# Nanobody design against a Psychrobacter NifB/NifX family protein

The target was a NifB/NifX family molybdenum-iron cluster-binding protein from Psychrobacter, possibly a single domain of it.

Target sequence: MKIAITSQNKKHITAHAGKCRKFWLFDIVDNELVSKELIELPKEASIRASGQMPDELQGIDKFITSGMGDGMKRRLLSVNIDCEITEMVLVEDWLANHLN

Starting nanobody, numbered sequentially along the chain: QVQLVESGGGSVQAGGSLRLSCAASGVISSLDGMGWFRQAPGKQREFVAAIDLEGGGTYYADSVKGRFTITRDNAKNTMYLQMDSLKPEDTAVYYCNAYRVDRSNEVYDYWGQGTQVTVSS

Structure prediction before any mutation:
């Protein structure tokens, strides 16, 4: 399962306020973290700004953020991506709570 | 390789204000962010506030929003936490934090020694 988490400051789960360009991409198999990668999109290429899913986020199963608009939710649902809105917590704490 | 020195802690009565400072030195050019955590006796260290060193975005725990303000002086490599409308629940040791993410996508944290903040009712 591939999970993208919005993280503009690289440390916390941040909101997707239409301009978030930084994401942690996690690959999880059998409740184990297989890989992690920080994805940084070009400046004018946020998901909202581009109007299409960036290549770097193709094939994700789940999108996690501390906030997003309804337009973004509908876009993700239309391409069969599960969305979760959560509180702004440390990404590492979120992982620890969801990998056990 | 990164040294963080906090100052500005102390004792105040509820409703009072304090300003914490954190001076960063050493190999600081690769830092991605700085922030404040706090730990009360018998509790886990908790997030308070952070500032993204790229673009200056700020982030706050819900318990301090509207009362605390994080700022940074880039020229001095110093971060500040203005704490207003202090409550007894804010009593803790406050730790300065700095972090970077390396090319292998590992997050490295640096911590100060902590400064005590005591808010009496």
């Amino acid at each position: 399962m591939k999970i993208a988490i919005t993280s503009q400051n690289k440390k916390h789960i941040t909101a997707h306020a239409g301009k978030c360009r930084k994401f942690w991409l996690f690959d999880i198999v059998d409740n184990e973290l297989v890989s992690k990668e920080l994805i940084e999109l070009p400046k004018e290429a946020s998901i909202r700004a581009s109007g299409q899913m960036p290549d770097e986020l193709q094939g994700i199963d789940k999108f996690i953020t501390s906030g997003m608009g309804d337009g973004m939710k509908r876009r993700l649902l239309s391409v069969n991506i599960d969305c979760e809105i959560t509180e702004m917590v440390l990404v590492e704490d979120w992982l620890a709570n969801h990998l056990n | 390789q990164v040294q963080l020195v906090e100052s500005g802690g102390g004792s105040v009565q509820a409703g009072g204000s304090l300003r914490l400072s954190c001076a960063a030195s050493g190999v600081i050019s690769s830092l991605d962010g700085m922030g404040w955590f706090r730990q009360a006796p018998g509790k886990q260290r908790e997030f308070v506030a952070a500032i993204d060193l790229e673009g200056g975005g700020t982030y706050y725990a819900d318990s301090v929003k509207g009362r605390f303000t994080i700022t940074r002086d880039n020229a001095k490599n110093t971060m500040y936490l203005q704490m207003d409308s202090l409550k007894p629940e804010d009593t803790a040791v406050y730790y300065c934090n700095a972090y970077r993410v390396d090319r292998s996508n590992e997050v490295y944290d640096y911590w100060g020694q902590g400064t005590q903040v005591t808010v009496s009712s």

Every structure and binding outcome here was predicted by computation rather than measured.

## Val107Tyr

The first candidate swapped the binder's CDR3 residue Val107, which rested against target Trp24, for tyrosine. Compared with the reference (the best design so far, here the starting nanobody), it was computed to be strongly unfavorable. No reliable pose emerged, perhaps because the ring was too bulky for the space beside Trp24.

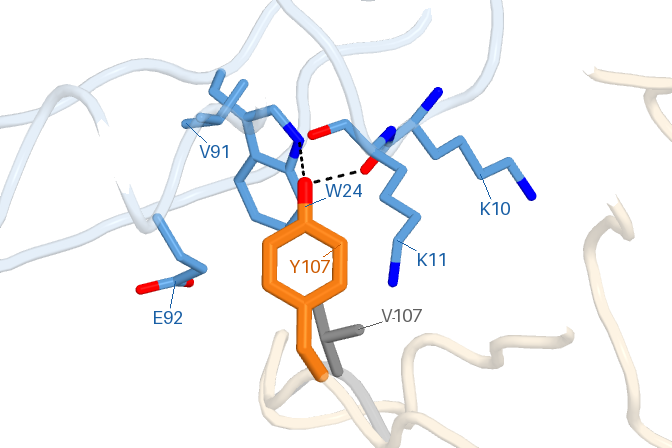
Val107Tyr near target Lys10, Lys11, Trp24 and Glu92, with the old side chain gray, the new one orange and target residues blue. These views use one predicted model apiece and draw its polar contacts as dashes; a bond that most other predictions lack is treated as absent in the text.

## Asp32Trp

In CDR1, the binder's Asp32 lay against target Lys10 and formed a salt bridge with it. Tryptophan here was computed to be highly unfavorable, and the nanobody could not be placed with confidence. Trading a charge partner for a large neutral ring was the likely cause.

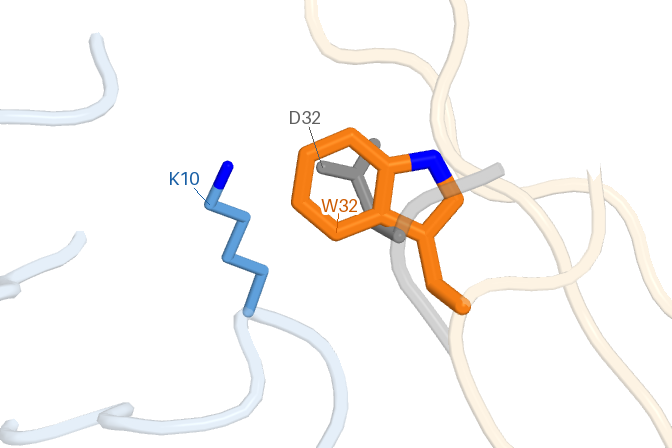
Asp32Trp beside target Lys10.

## Val107Ile

The binder's Val107, against target Trp24, next became isoleucine. This swap was computed to be favorable and gave a new reference. Ile107 kept the Trp24 contact and also reached Glu92 on a target helix. One extra carbon probably filled the space better while preserving valine's branched, nonpolar character.

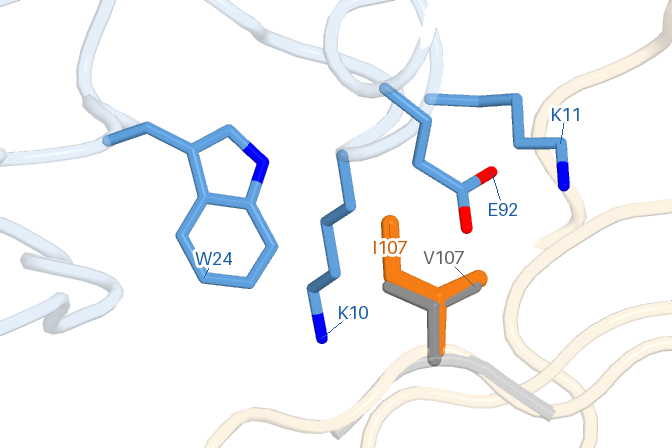
Val107Ile among target Lys10, Lys11, Trp24 and Glu92.

## Asp52His

Histidine replaced the binder's CDR2 residue Asp52, which touched target Asn9. The result was computed to be strongly unfavorable, with no dependable pose. Target Lys10 and Lys22 lay nearby, so a small acid may have suited this spot better than a larger, mostly neutral ring.

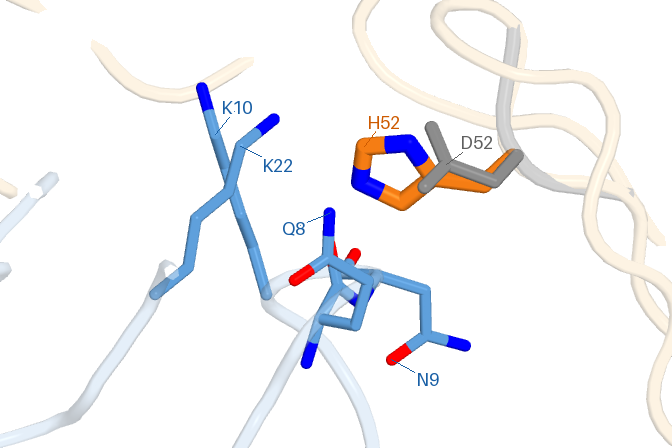
Asp52His, overlaid on the earlier pose, near target Gln8, Asn9, Lys10 and Lys22.

## Asp32Val and Asp109Trp

This candidate changed two binder aspartates. Asp32 paired with target Lys10, while Asp109 in CDR3 paired with target Lys11 and sat near the like-charged Glu92. Together the swaps were computed to be very unfavorable, leaving the binding mode uncertain. Removing the partners of both lysines plausibly explained this, though neither swap was tested alone.

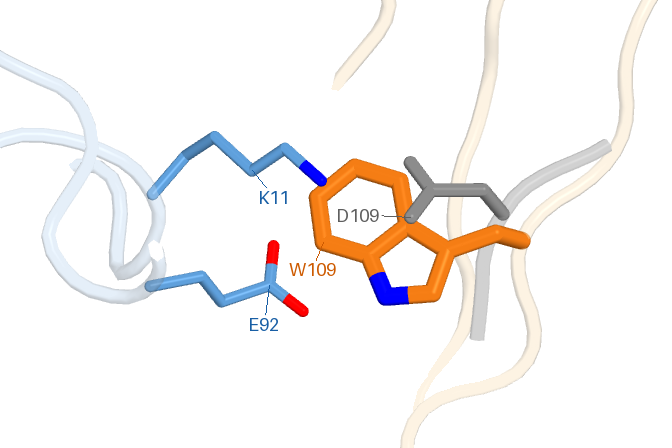
Asp109Trp, overlaid on the earlier pose, near target Lys11 and Glu92.

## Asp32Tyr

The binder's Asp32, still bridged to target Lys10, was swapped for tyrosine. The change was computed to be unfavorable by a wide margin.

Tyr32 touched target Asn9 and Lys10 and hydrogen-bonded to Lys22, and binder Asn97, Asn105 and Ile107 gained contacts. However, the Lys10 salt bridge disappeared, binder Glu54 lost its bridge to Lys22, and binder Asp52 left Asn9. The new contacts apparently could not replace the charge pairs, consistent with every candidate lacking Asp32 faring poorly.

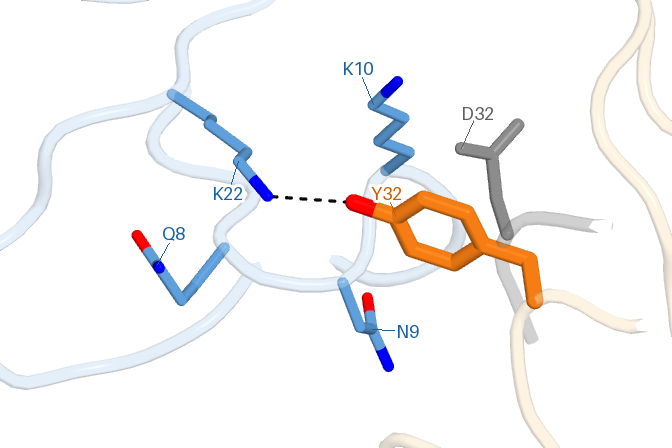
Asp32Tyr with target Gln8, Asn9, Lys10 and Lys22.

## Ile107Lys

Lysine took the place of the binder's Ile107, which contacted target Trp24 and Glu92. It was computed to be strongly unfavorable and yielded no trustworthy pose. Although Glu92 offered an opposite charge, target Lys10 and Lys11 were also close. Repulsion and the loss of compact nonpolar packing may both have mattered.

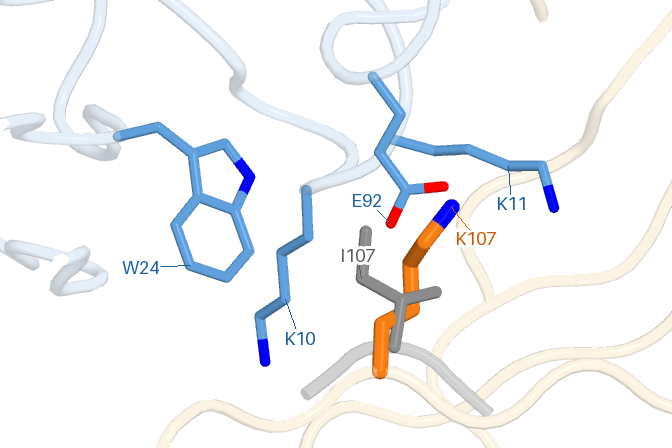
Ile107Lys among target Lys10, Lys11, Trp24 and Glu92.

## Gly55Asp

The binder's Gly55 in CDR2 made no lasting contact with the target. Aspartate there was computed to be favorable, and this candidate became the reference. Asp55 hydrogen-bonded to Gln8 in a target loop, suggesting that the carboxylate used a polar partner beyond glycine's reach.

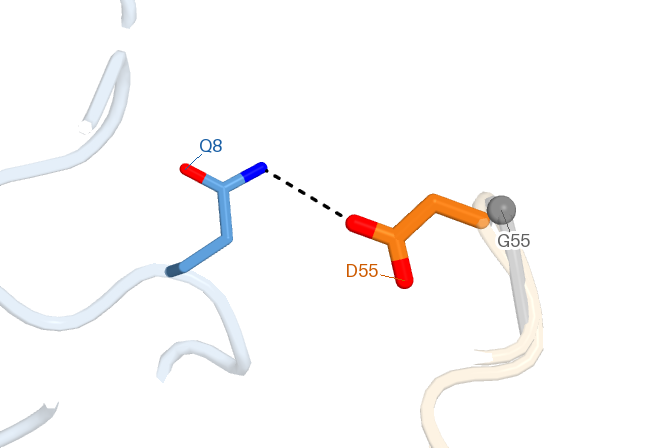
Gly55Asp beside target Gln8.

## Ile28Thr

Threonine replaced the binder's Ile28, a CDR1 residue with no steady target contact. The swap was computed to be roughly neutral and was not kept. Thr28 also stayed clear of the target, which probably explained why its polarity mattered little.

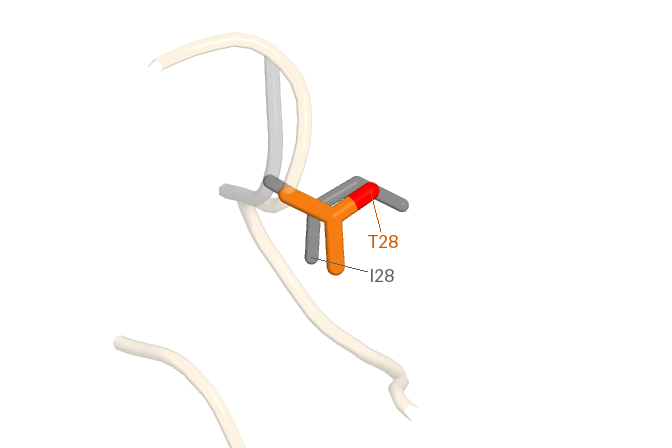
Ile28Thr, with no target residue close enough to be drawn.

## Asn105Ala

In CDR3, the binder's Asn105 lay against target Trp24 and Glu37 and hydrogen-bonded to the backbone of Leu38. Alanine was computed to be about equivalent, so the reference stood. Ala105 retained the packing without the hydrogen bond, implying that this bond added little, perhaps because water could satisfy the same groups.

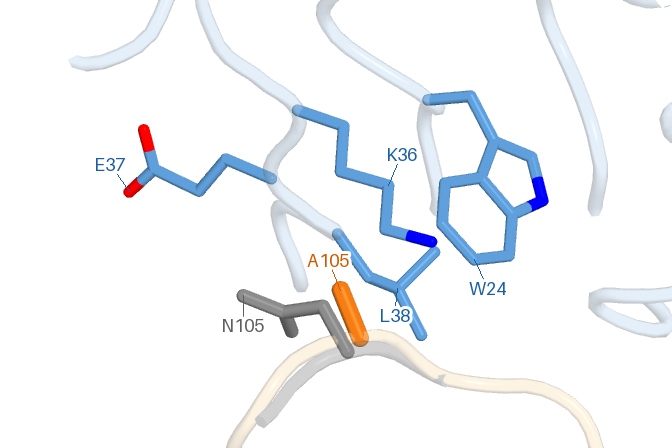
Asn105Ala near target Trp24, Lys36, Glu37 and Leu38.

## Tyr59Ala

The binder's Tyr59 in CDR2 spanned the target loop residues Asn9, Thr14 and Met88. Trimming it to alanine was computed to be highly unfavorable. Only the Met88 contact survived, so the ring had probably supplied a broad packing surface that a methyl group could not.

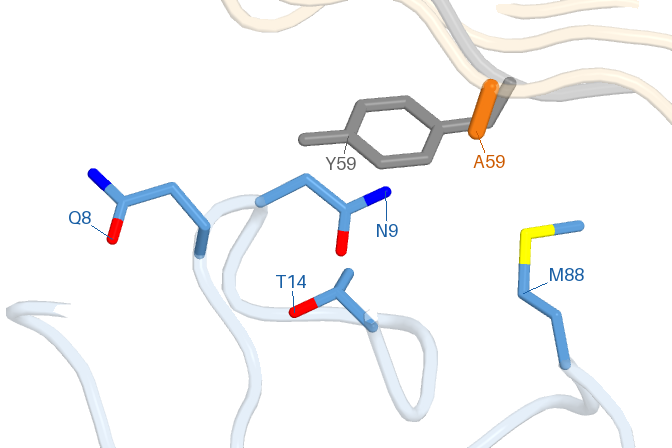
Tyr59Ala with target Gln8, Asn9, Thr14 and Met88.

## Asp55Ala

This candidate put alanine in place of the binder's Asp55, the hydrogen-bond partner of target Gln8. It was computed to be unfavorable. Ala55, like the original glycine, had no persistent contact. This suggested that aspartate's advantage came from its carboxylate rather than simply from replacing a flexible glycine.

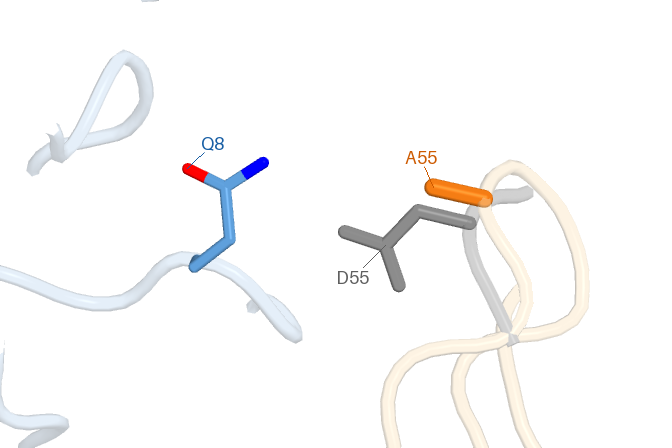
Asp55Ala beside target Gln8.

## Glu54Tyr

In the reference, the binder's CDR2 residue Glu54 formed salt bridges with target Arg21 and Lys22, while lying near the like-charged Glu40. A swap to tyrosine was computed to be unfavorable. Tyr54 only grazed Lys22, and the hydrogen bonds from binder Asp55 and Asn105 to target Gln8 and Leu38 were lost. Attraction to the basic pair evidently outweighed any repulsion from Glu40.

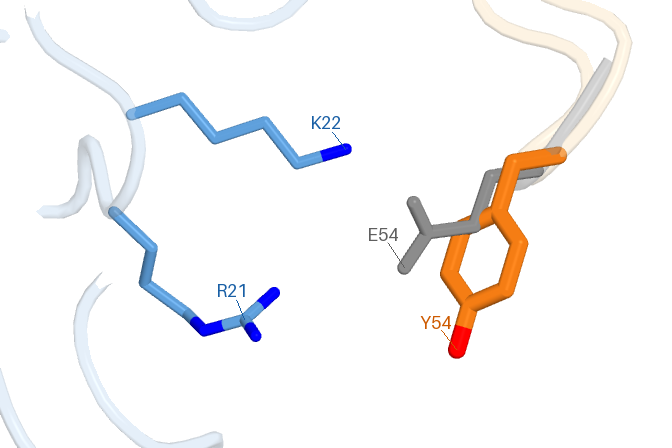
Glu54Tyr near target Arg21 and Lys22.

## Ile107Arg

The binder's Ile107, against target Trp24 and Glu92, was changed to arginine. This was computed to be very unfavorable, and no convincing pose was found. Arginine can stack on tryptophan and pair with glutamate, but the results with tyrosine, lysine and arginine together pointed to a site suited to compact nonpolar side chains.

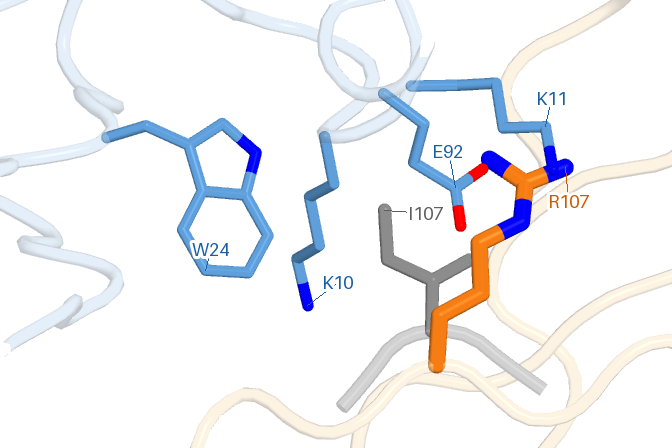
Ile107Arg, overlaid on the earlier pose, among target Lys10, Lys11, Trp24 and Glu92.

## Tyr99Gln and Glu106Asp

Two binder CDR3 residues changed together. Tyr99 rested on target Lys11 and hydrogen-bonded to the backbone of Asn9, while Glu106 formed a salt bridge with target Lys36. The pair of swaps was computed to be strongly unfavorable, with the nanobody's placement left in doubt. Glutamine lacked the aromatic surface and aspartate had less reach, so either or both could have been responsible.

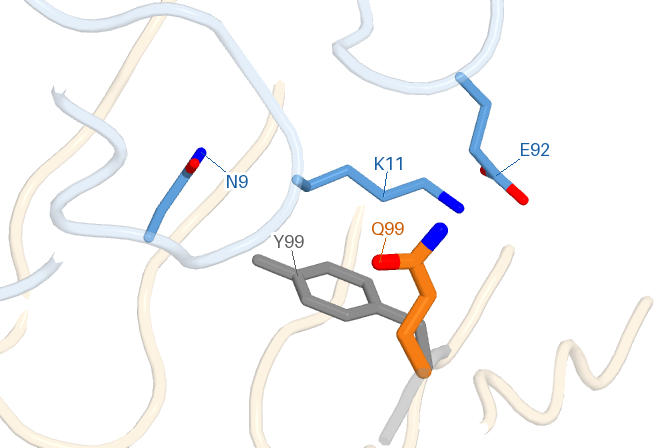
Tyr99Gln, overlaid on the earlier pose, near target Asn9, Lys11 and Glu92.

## Asn105Tyr and Tyr108Ile

This candidate combined two CDR3 swaps. The binder's Asn105 touched target Trp24 and Glu37 and bonded to the Leu38 backbone, whereas its Tyr108 had no steady contact. The combination was computed to be favorable, and both swaps entered the reference.

Tyr105 lay across the target strand residues Trp24, Lys36, Glu37 and Leu38, with a backbone hydrogen bond to Lys36. Ile108 remained off the interface. Broader packing at 105 was a plausible reason, but an effect of Ile108 on loop shape could not be separated from it.

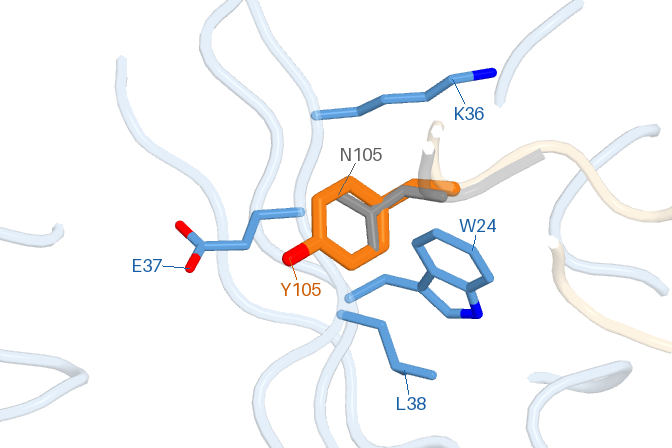
Asn105Tyr with target Trp24, Lys36, Glu37 and Leu38.

## Tyr59Val

Valine replaced the binder's Tyr59, which covered target Asn9, Thr14 and Met88. The swap was computed to be unfavorable to a large degree.

Val59 kept those neighbors and added target Gln8, while binder Asp52 and Asp55 gained salt bridges. Meanwhile, binder Phe37, Asp52 and Glu54 lost their respective contacts with target Leu90, Asn9 and Arg21. The contacts alone did not explain so large a drop. Given the alanine result, the ring may have been needed to seat the nanobody.

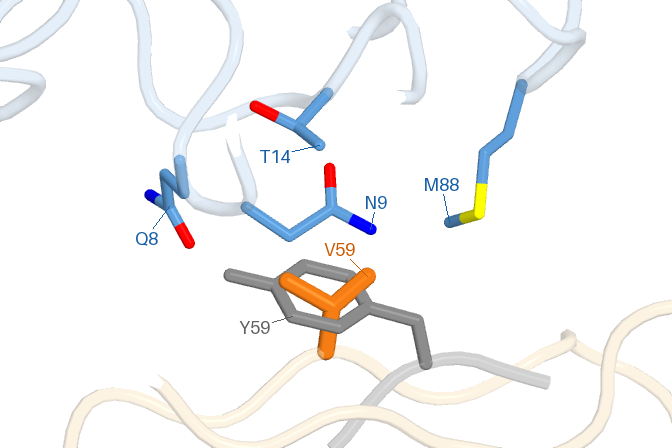
Tyr59Val with target Gln8, Asn9, Thr14 and Met88.

## Final design

The best design overall carried Gly55Asp, Asn105Tyr, Val107Ile and Tyr108Ile. It was computed to be far more favorable than the starting nanobody, with a confidently predicted interface.

Final sequence: QVQLVESGGGSVQAGGSLRLSCAASGVISSLDGMGWFRQAPGKQREFVAAIDLEDGGTYYADSVKGRFTITRDNAKNTMYLQMDSLKPEDTAVYYCNAYRVDRSYEIIDYWGQGTQVTVSS

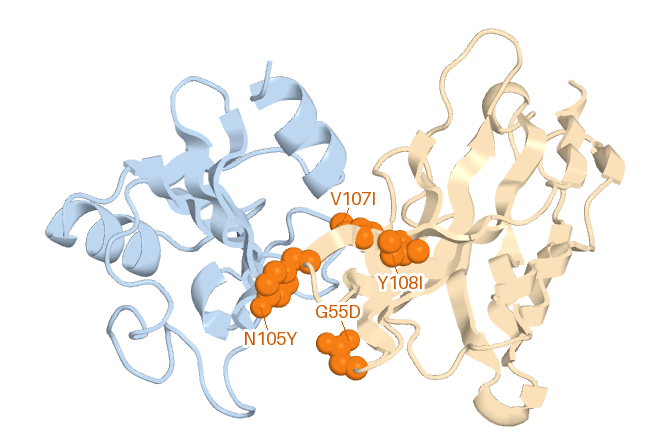
The whole final complex, with the target pale blue, the binder pale orange and side chains that differ from the start as orange spheres.

## What this target wants from a binder

The predictions favored acidic side chains facing the target's basic and polar residues: binder Asp32 at Lys10, Glu54 at Arg21 and Lys22, Asp52 at Asn9, and Asp55 at Gln8. Binder Glu106 and Asp109 also paired with Lys36 and Lys11, though they were changed only alongside other positions.

For packing, the predictions favored tyrosine at binder position 59, over target Asn9, Thr14 and Met88, and isoleucine at 107, beside target Trp24. Tyr105 on the target's strands was favored in combination with Ile108. Binder Tyr99 on Lys11, Val101 on Lys10 and Trp24, and framework Phe37 and Phe47 on Leu90, His12 and Met88 completed the modelled interface, but their individual importance was untested.

The predictions argued against replacing the acids at 32, 52 or 54 with rings, shrinking Tyr59, or putting tyrosine or a positive charge at 107. New contacts did not reliably help when they came at the expense of established salt bridges or aromatic packing.